Substitutions in a minibinder against an ArsC family reductase

The target is an ArsC family reductase from Gammaproteobacteria, possibly one domain of the full protein. Its site is a leucine-rich surface of helices and loops, bordered by polar and charged residues.

Target sequence: MTTTIYGIANCDTIKKTLNWFKQQGLAHHFHDYRKQGIDADWLAAVESKLGWEAMLNRRGTTWRTLDEKLRANLDQQGALLLMQQHPALIKRPLIEHEGQWLIGFDADTLTELML

Starting binder, 88 residues: GDEEEEDEDEDEEDEEEEEEDIERLQLSLQIHQLMKEYIRRMARRAGIKLSKEEKRIIMSIIYRMLQHMSEDEKRALIEALEQLLRAA

Predicted starting complex, target first:
């Protein structure tokens, strides 16, 4: 598998991303965070490349409902804990191709990466 | 601009979790932060300076423990840690 797309299946951006890969005829694999879970070691490795601050989805109700003191004291290890226990807090899609990582769907960027 | 051209909003909301799921998440994060503070104070009292690596190992063990704890166990641990921190 040359490209892996990570996210949540019921997400419109994930559907858009998968359709884009299909239309281009590009081989890909989808990993559903909620159904398949997230391995802690895998998440730590991805975080080392992207940074937990860039990966956190702060737009959702879950982030906004968390206790303000807990959010203010958040660090790398706490963010990894949150993201593994609640994958909706990870921005989606995450796209991995040959060791390179992208956050979010951008057709122009994907075209350049995938040729 | 430097405005935001990423992080589209429409795909971040999924039939969001019930309050129970948020509560569970908060309990885990609360324990993580209380344990971190407790370890910091105990190391300080003992005159020990933990390396970044040693801190990471200790916190990873706590993280793995949290994966296997019930909500009742988490609440009990929070109460104990809060008492210990108040006495410290």
């Amino acid at each position: 598998m040359t490209t892996t797309i990570y996210g949540i299946a019921n997400c419109d951006t994930i559907k858009k991303t998968l359709n884009w890969f299909k239309q281009q005829g590009l081989a890909h694999h989808f990993h559903d965070y909620r159904k398949q879970g997230i391995d802690a070691d895998w998440l730590a490795a991805v975080e080392s490349k992207l940074g937990w601050e860039a990966m956190l989805n702060r737009r959702g109700t879950t982030w906004r409902t968390l206790d303000e003191k807990l959010r203010a004291n958040l660090d790398q290890q706490g963010a990894l804990l949150l993201m593994q226990q609640h994958p909706a807090l990870i921005k989606r899609p995450l796209i991995e191709h040959e060791g390179q990582w992208l956050i979010g769907f951008d057709a122009d960027t994907l075209t350049e990466l995938m040729l | 601009g430097d405005e935001e051209e990423e992080d589209e909003d429409e795909d971040e909301e999924d039939e969001e979790e019930e309050e129970e799921d948020i509560e569970r998440l908060q309990l885990s994060l609360q324990i993580h932060q209380l344990m971190k503070e407790y370890i910091r104070r105990m190391a300080r009292r003992a005159g020990i300076k933990l390396s970044k690596e040693e801190k990471r190992i200790i916190m990873s063990i706590i993280y793995r423990m949290l994966q296997h704890m019930s909500e009742d166990e988490k609440r009990a641990l929070i109460e104990a840690l809060e008492q210990l921190l108040r006495a410290a």

Every structure and every effect on binding described here comes from computation, not measurement.

The binder begins with an acidic loop. Its first helix lays L25 and L29 against a target patch that includes L70, L74 and L82, and its second helix covers target L81. Each round modifies the baseline, the best design so far, and substitutions carry forward only when the baseline is replaced.

Round 1 makes E6I in the loop and R64D in the second helix, where neither residue holds a steady target contact. What the pair produces is essentially unaltered predicted binding. The binder shifts, but both positions stay unengaged.

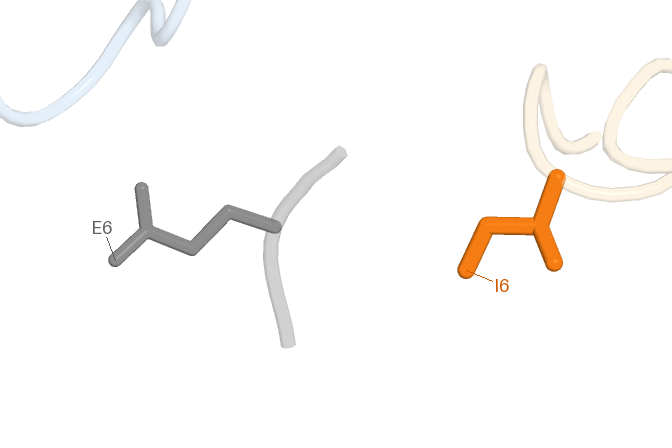
E6I with the old binder overlaid on the new pose, old side chain gray and new orange; target residues, blue in close-ups, are too distant to appear. These views use one predicted model apiece and draw its polar contacts as dashes; the text follows the consensus of the predictions, so the two can differ.

Round 2 combines D7E in the loop with E12S in the first helix. Both original residues graze target R59, and E12 also grazes G60 and R92. Scoring the pair suggests about the same predicted binding. The binder shifts and both positions lose these faint contacts, which probably contribute little.

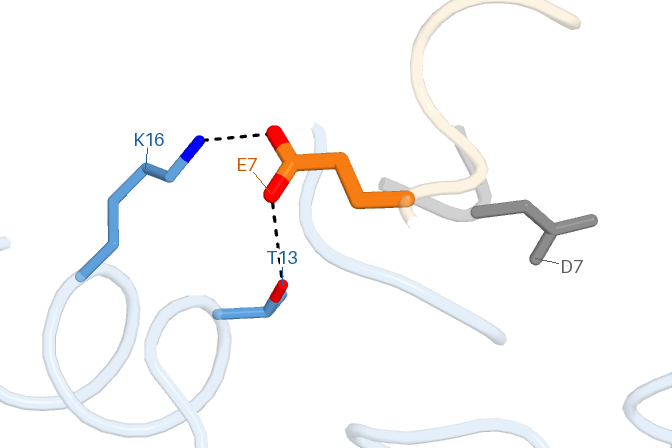
D7E near target T13 and K16, with the old binder overlaid on the new pose.

Round 3 makes E12Y, Q26Y and Q67M. Binder Q26, in the first helix, rests against target L66, D67 and L70 and hydrogen bonds to the D67 backbone. Binder E12 is peripheral, and Q67 in the second helix brushes target Q84 and Q85. This variant, scored against the target, shows a large loss in predicted affinity. No reliable placement emerges, so a poor fit of tyrosine at 26 is only a guess.

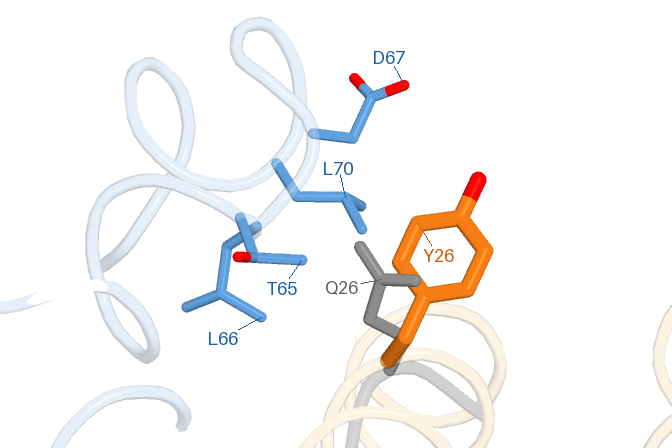
Q26Y with target T65, L66, D67 and L70.

Round 4 pairs E12R with Y63M. Binder Y63, in the second helix, contacts target A40, L81 and Q84, hydrogen bonding to the last. What these substitutions produce is little change in modelled binding. M63 keeps only L81, and R12 approaches the like-charged target R92. The tyrosine's other contacts appear dispensable.

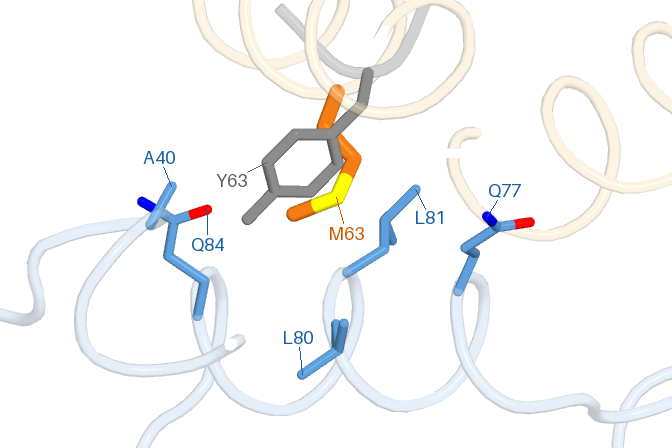
Y63M with target A40, Q77, L80, L81 and Q84.

Round 5 makes E13P, R24H and K36E in the first helix. E13 and R24 only skim the target, while K36 forms a salt bridge with target D75. Scoring the three suggests roughly unchanged predicted binding. P13 and H24 make no steady contact, and E36 puts a negative charge beside D75, so that bridge seems inessential in this design.

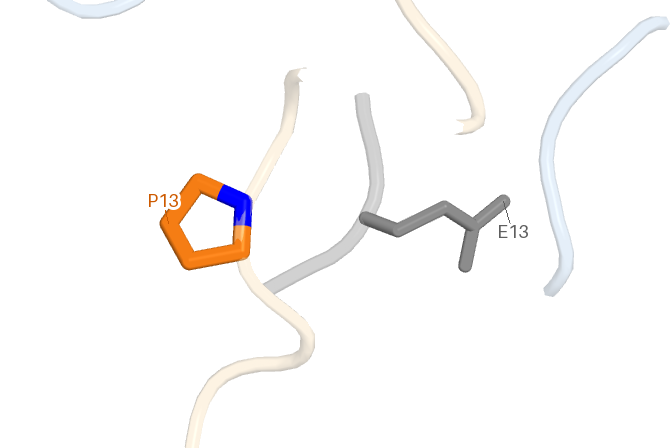
E13P, with the old binder overlaid on the new pose and no target residue near enough to draw.

Round 6 tries D11E and L25M. Binder D11 has a backbone hydrogen bond to target R92, and L25 sits against target L82, Q85 and H86. The variant shows a loss in computed affinity. E11 gives up the bond, M25 trades Q85 for target T62 and L66, and the shifted binder loses its hydrogen bond from S28 to Q85. Branched leucine may fit better than flexible methionine, though either substitution could be responsible.

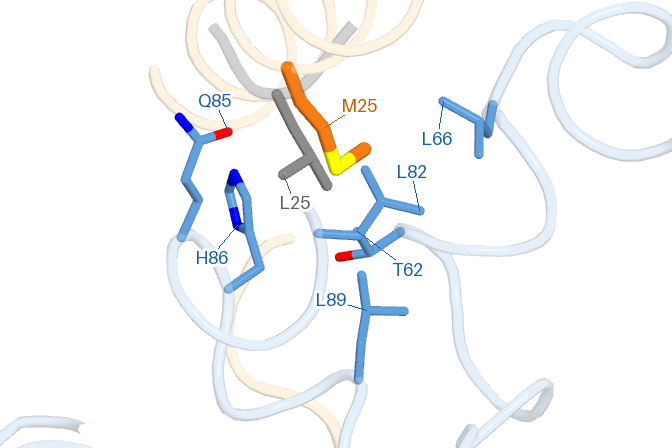
L25M with target T62, L66, L82, Q85 and H86.

Round 7 makes E13K, at the interface's edge, and S28I. Binder S28 touches target L81 and hydrogen bonds to Q85. What the pair produces is much the same predicted binding. In a shifted pose, I28 lies against both residues without the bond, so nonpolar contact may compensate for it.

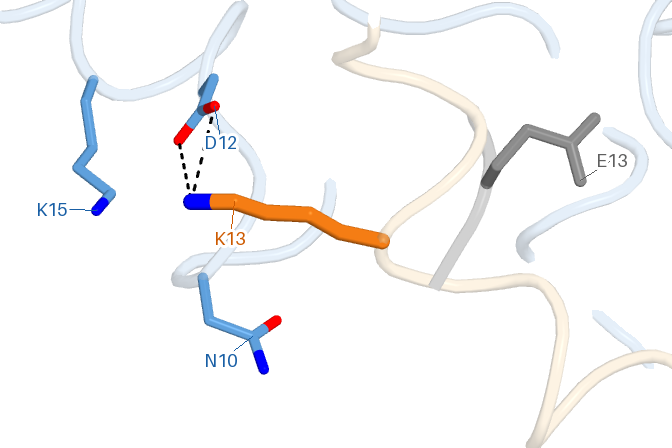
E13K near target N10, D12 and K15, with the old binder overlaid on the new pose.

Round 8 makes E6D, Q33L, Y63N and Q67M. Binder E6 is unengaged, and Q33 contacts target L70 and N73, bonding to the L70 backbone. Y63 covers target A40, L81 and Q84, while Q67 brushes Q84 and Q85. Scoring the set suggests far better predicted binding, and it becomes the baseline.

D6 stays free and L33 rests on target N73. N63 hydrogen bonds to the target Q77 backbone while retaining L81, and M67 settles against Q84 and Q85. Binder H32 gains a hydrogen bond to target D75 but leaves L81. A short amide at 63 and a pliable nonpolar chain at 67 plausibly seat the second helix better, although no substitution is isolated.

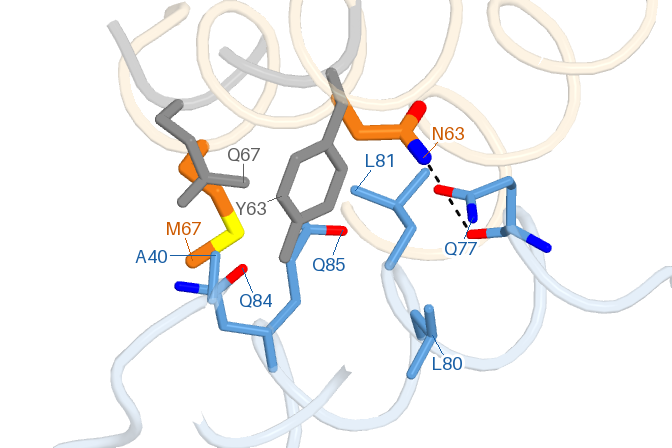
Y63N and Q67M with target Q77, L81, Q84 and Q85.

Round 9 combines D9A, at a free loop position, with Q26N. Binder Q26 contacts target L66 and L70 and bonds to the D67 backbone. This variant, scored against the target, shows no clear change in predicted affinity. A9 remains free, and N26 preserves the bond and both leucine contacts, so the shorter amide apparently does the same job.

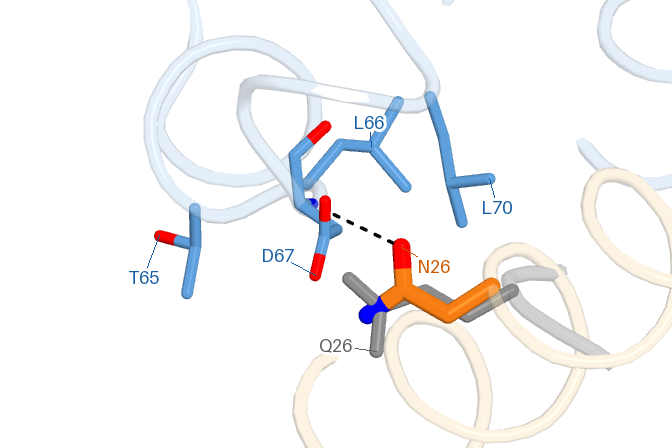
Q26N with target T65, L66, D67 and L70.

Round 10 makes D14R, Q26W, Q30L and R64K. Binder D14 lightly touches target N10 and R34, both glutamines lean on L70, and R64 now forms a salt bridge with target D41. What the set produces is much weaker predicted binding. W26 keeps only target L66, while R14, L30 and K64 make just glancing contacts. A bulky ring displacing the amide's backbone bond is a likely cause, consistent with round 3, but the lost bridge may also matter.

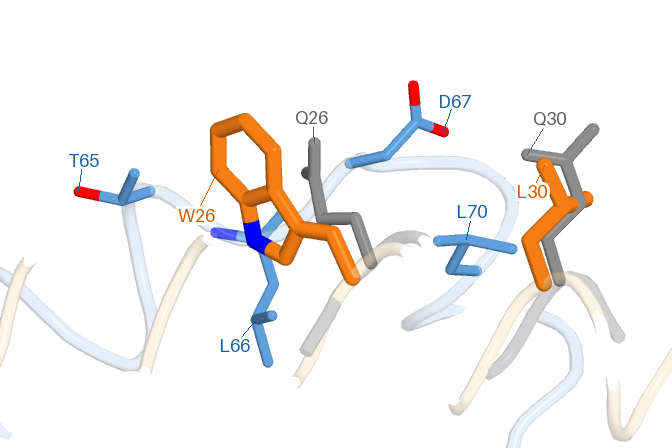
Q26W and Q30L with target T65, L66, D67 and L70.

Round 11 makes D7L, I22V, L25A and R64M. Binder D7 is free, I22 meets target T62 and T65, L25 meets L82, Q85 and H86, and R64 pairs with D41. Scoring these suggests far poorer predicted binding. L7 grazes target T13 and V22 keeps both threonines, but A25 reaches only H86 and M64 loses the bridge. Alanine is probably too small to replace leucine, though the costs cannot be separated.

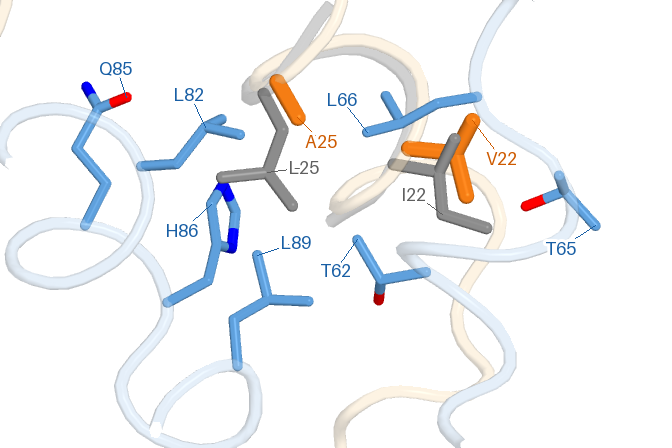
L25A and I22V with target T62, T65, L82, Q85 and H86.

Round 12 makes E10Y, E15H, E16S and N63Y. Binder E10 skims target T13 and K16, E15 and E16 are unengaged, and N63 bonds to the Q77 backbone. The variant shows a loss in modelled affinity. The binder shifts, Y10 meets target N57, R59 and K91, and H15 and S16 stay free. Y63 bonds to target Q84 instead of Q77, an exchange that may outweigh the added loop contacts.

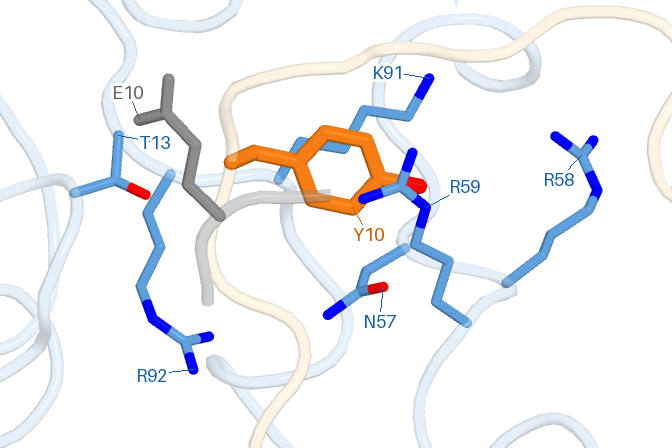
E10Y near target N57, R59 and K91, with the old binder overlaid on the new pose.

Round 13 pairs D6Y with K36R. Binder D6 has no steady partner, and K36 bridges to target D75. What the pair produces is tighter predicted binding, and it becomes the baseline. In a shifted pose, Y6 lies against target K91, and binder E5 bonds backbone to backbone with target F105. R36 keeps the bridge and adds a hydrogen bond to the target N73 backbone, perhaps because arginine's broad charged group can serve both partners.

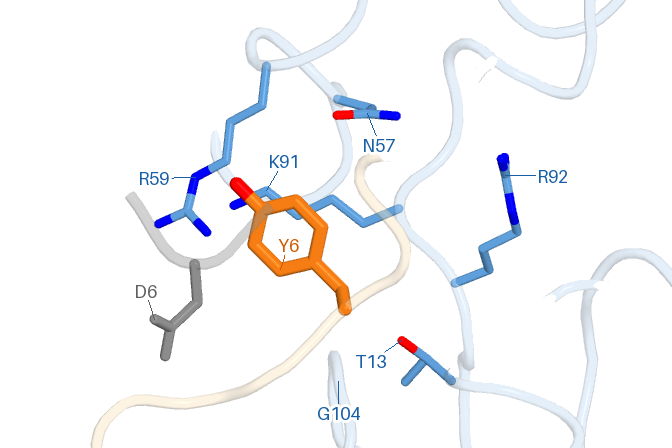
D6Y near target R59, K91 and R92, with the old binder overlaid on the new pose.

Round 14 makes E5A, D21E, L33F and N63Y. Binder E5 bridges to target K16 and bonds to F105, D21 touches H86, L33 touches L70 and N73, and N63 bonds to Q77. Scoring the set suggests poorer predicted binding. A5 disengages, E21 keeps H86, and F33 adds target L74. Y63 bonds to the target L81 backbone instead, and binder M67 loses Q84. As in round 12, suspicion falls on tyrosine at 63, without isolating it.

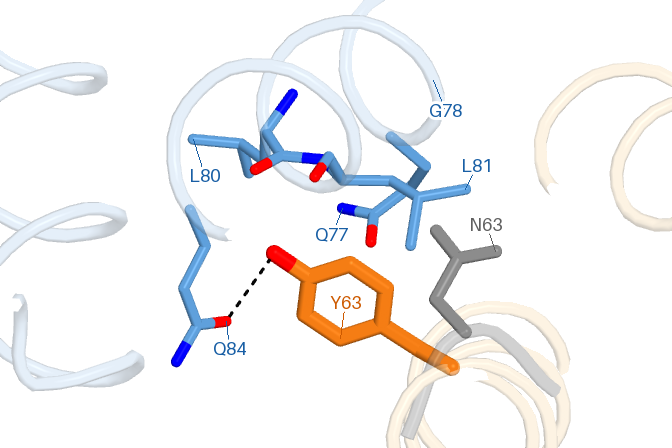
N63Y with target Q77, G78, L80, L81 and Q84.

Round 15 makes G1D, E5D and, in the third helix, K74R. Binder G1 and K74 graze target D108 and Q85 respectively, while E5 holds K16 and F105. This variant, scored against the target, shows about the same predicted affinity. D1 is free, R74 remains marginal, and D5 loses both interactions, which therefore seem unlikely to explain round 14.

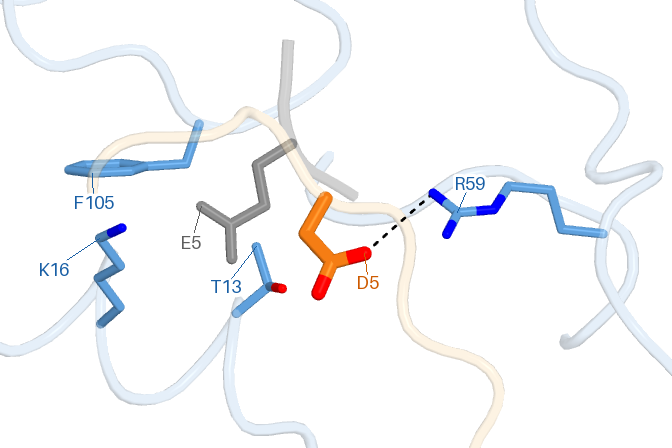
E5D with target T13, K16, R59 and F105.

Round 16 makes D2P, Q26N and I31A. Binder D2 brushes target D106 and D108, Q26 bonds to the D67 backbone beside L66 and L70, and I31 has no steady target contact. What the three produce is tighter modelled binding, and they enter the baseline. N26 keeps the bond and lies against D67 and L70, while P2 and A31 make little or no contact. Binder D21 gains a hydrogen bond to target H86 and L25 reaches target L66, though R36 loses its bond to N73. The helix may sit more snugly, but Q26N brings no gain in round 9, so the cause is uncertain.

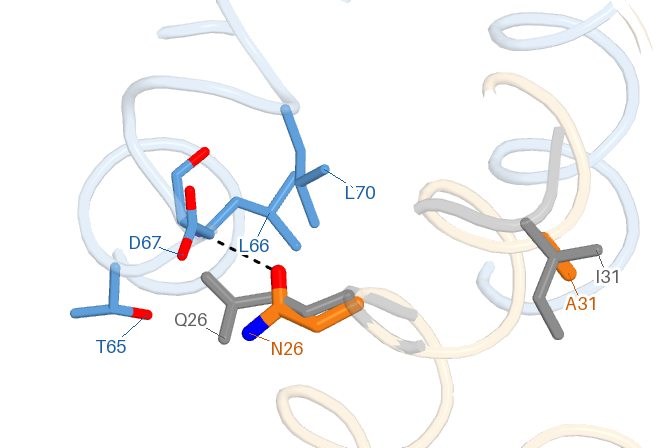
Q26N and I31A with target T65, L66, D67 and L70.

Round 17 makes two loop substitutions, E4S and S70N. Binder E4 skims target F105, and S70 is unengaged. Scoring the pair suggests essentially unchanged predicted binding. N70 stays free, while S4 bonds to the target I103 backbone and touches G104. Lost hydrogen bonds from the first helix to target T62 and H86 may offset this.

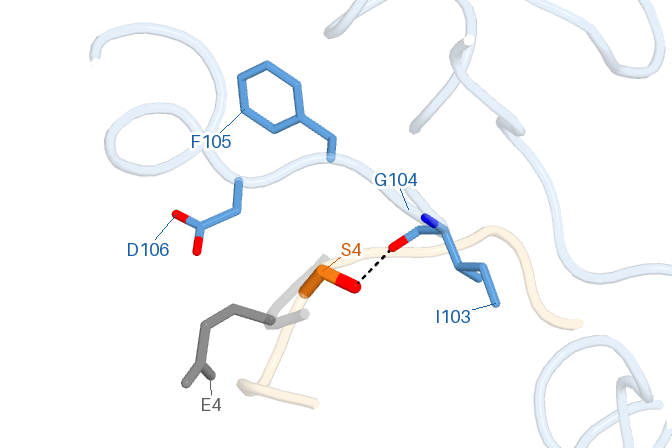
E4S with target I103, G104, F105 and D106.

Round 18 tries E5V and E10Y. Binder E5 holds target K16 and F105, and E10 now touches G60 and bonds to the T61 backbone. The variant shows no clear change in computed affinity. V5 rests on target G104 and Y10 only grazes R92, again implying that the loop's polar contacts are expendable.

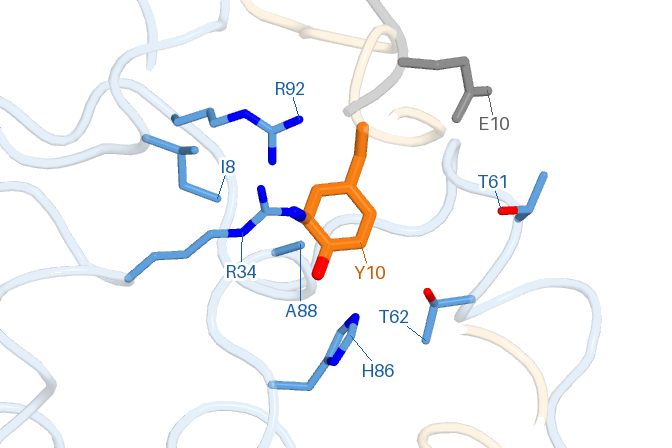
E10Y with target R34, T61, T62 and R92.

Round 19 makes Y6D and E10T. Binder Y6 lies against and hydrogen bonds to target K91, while E10 engages G60 and T61. What the pair produces is nearly unaltered predicted binding. The binder shifts, D6 disengages, T10 brushes target R92, and neighbouring loop bonds disappear. This hints that K36R matters more than D6Y in round 13, although neither is tested alone.

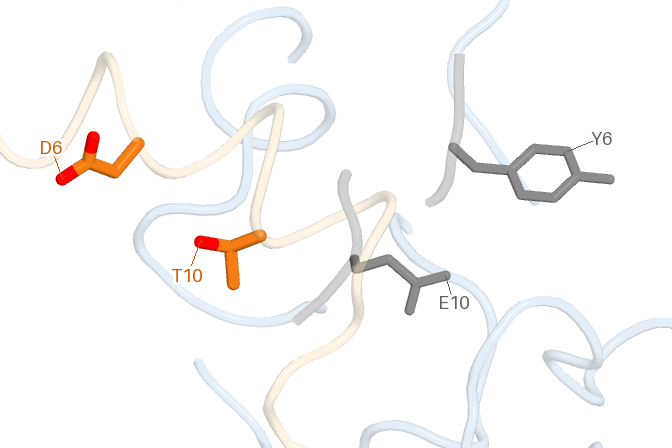
Y6D and E10T, with the old binder overlaid on the new pose and no target residue near enough to draw.

The best design is the round 16 baseline, predicted to bind far better than the start, with a confidently modelled interface. Its net substitutions are D2P, E6Y, Q26N, I31A, Q33L, K36R, Y63N and Q67M.

Final binder: GPEEEYDEDEDEEDEEEEEEDIERLNLSLQAHLLMREYIRRMARRAGIKLSKEEKRIIMSIINRMLMHMSEDEKRALIEALEQLLRAA

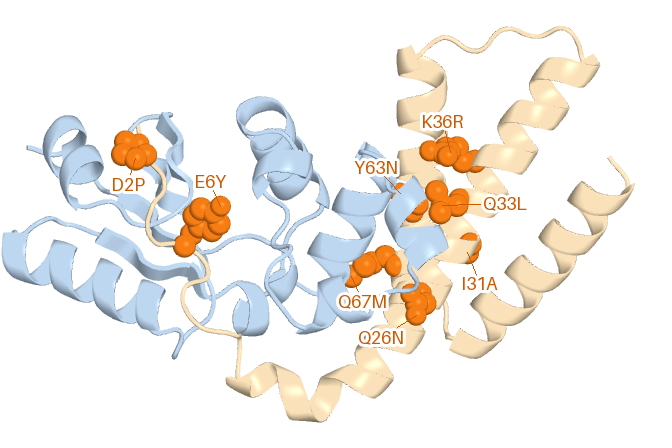
The final complex, with the target pale blue, the binder pale orange and side chains that differ from the start as orange spheres.

The predictions favor an interface carried by two helices, though each positional preference is inferred from grouped substitutions. On the binder's first helix, they favor leucine at 25 against target L66, L82 and H86, and an amide at 26 that bonds to the target D67 backbone. Binder I22, L33 and the unvaried L29 extend the nonpolar face. H32 and R36 meet target D75, although the starting design tolerates a charge reversal at 36. On the second helix, the favored combination is asparagine at 63 for the target Q77 backbone, methionine at 67 against Q84 and Q85, and arginine at 64 once it can reach D41.

The binder's acidic loop accepts many side chains, and extra contacts there bring no dependable predicted gain. What the predictions disfavor is an aromatic ring at 26, alanine or methionine at 25, and a return to tyrosine at 63 once asparagine is in place.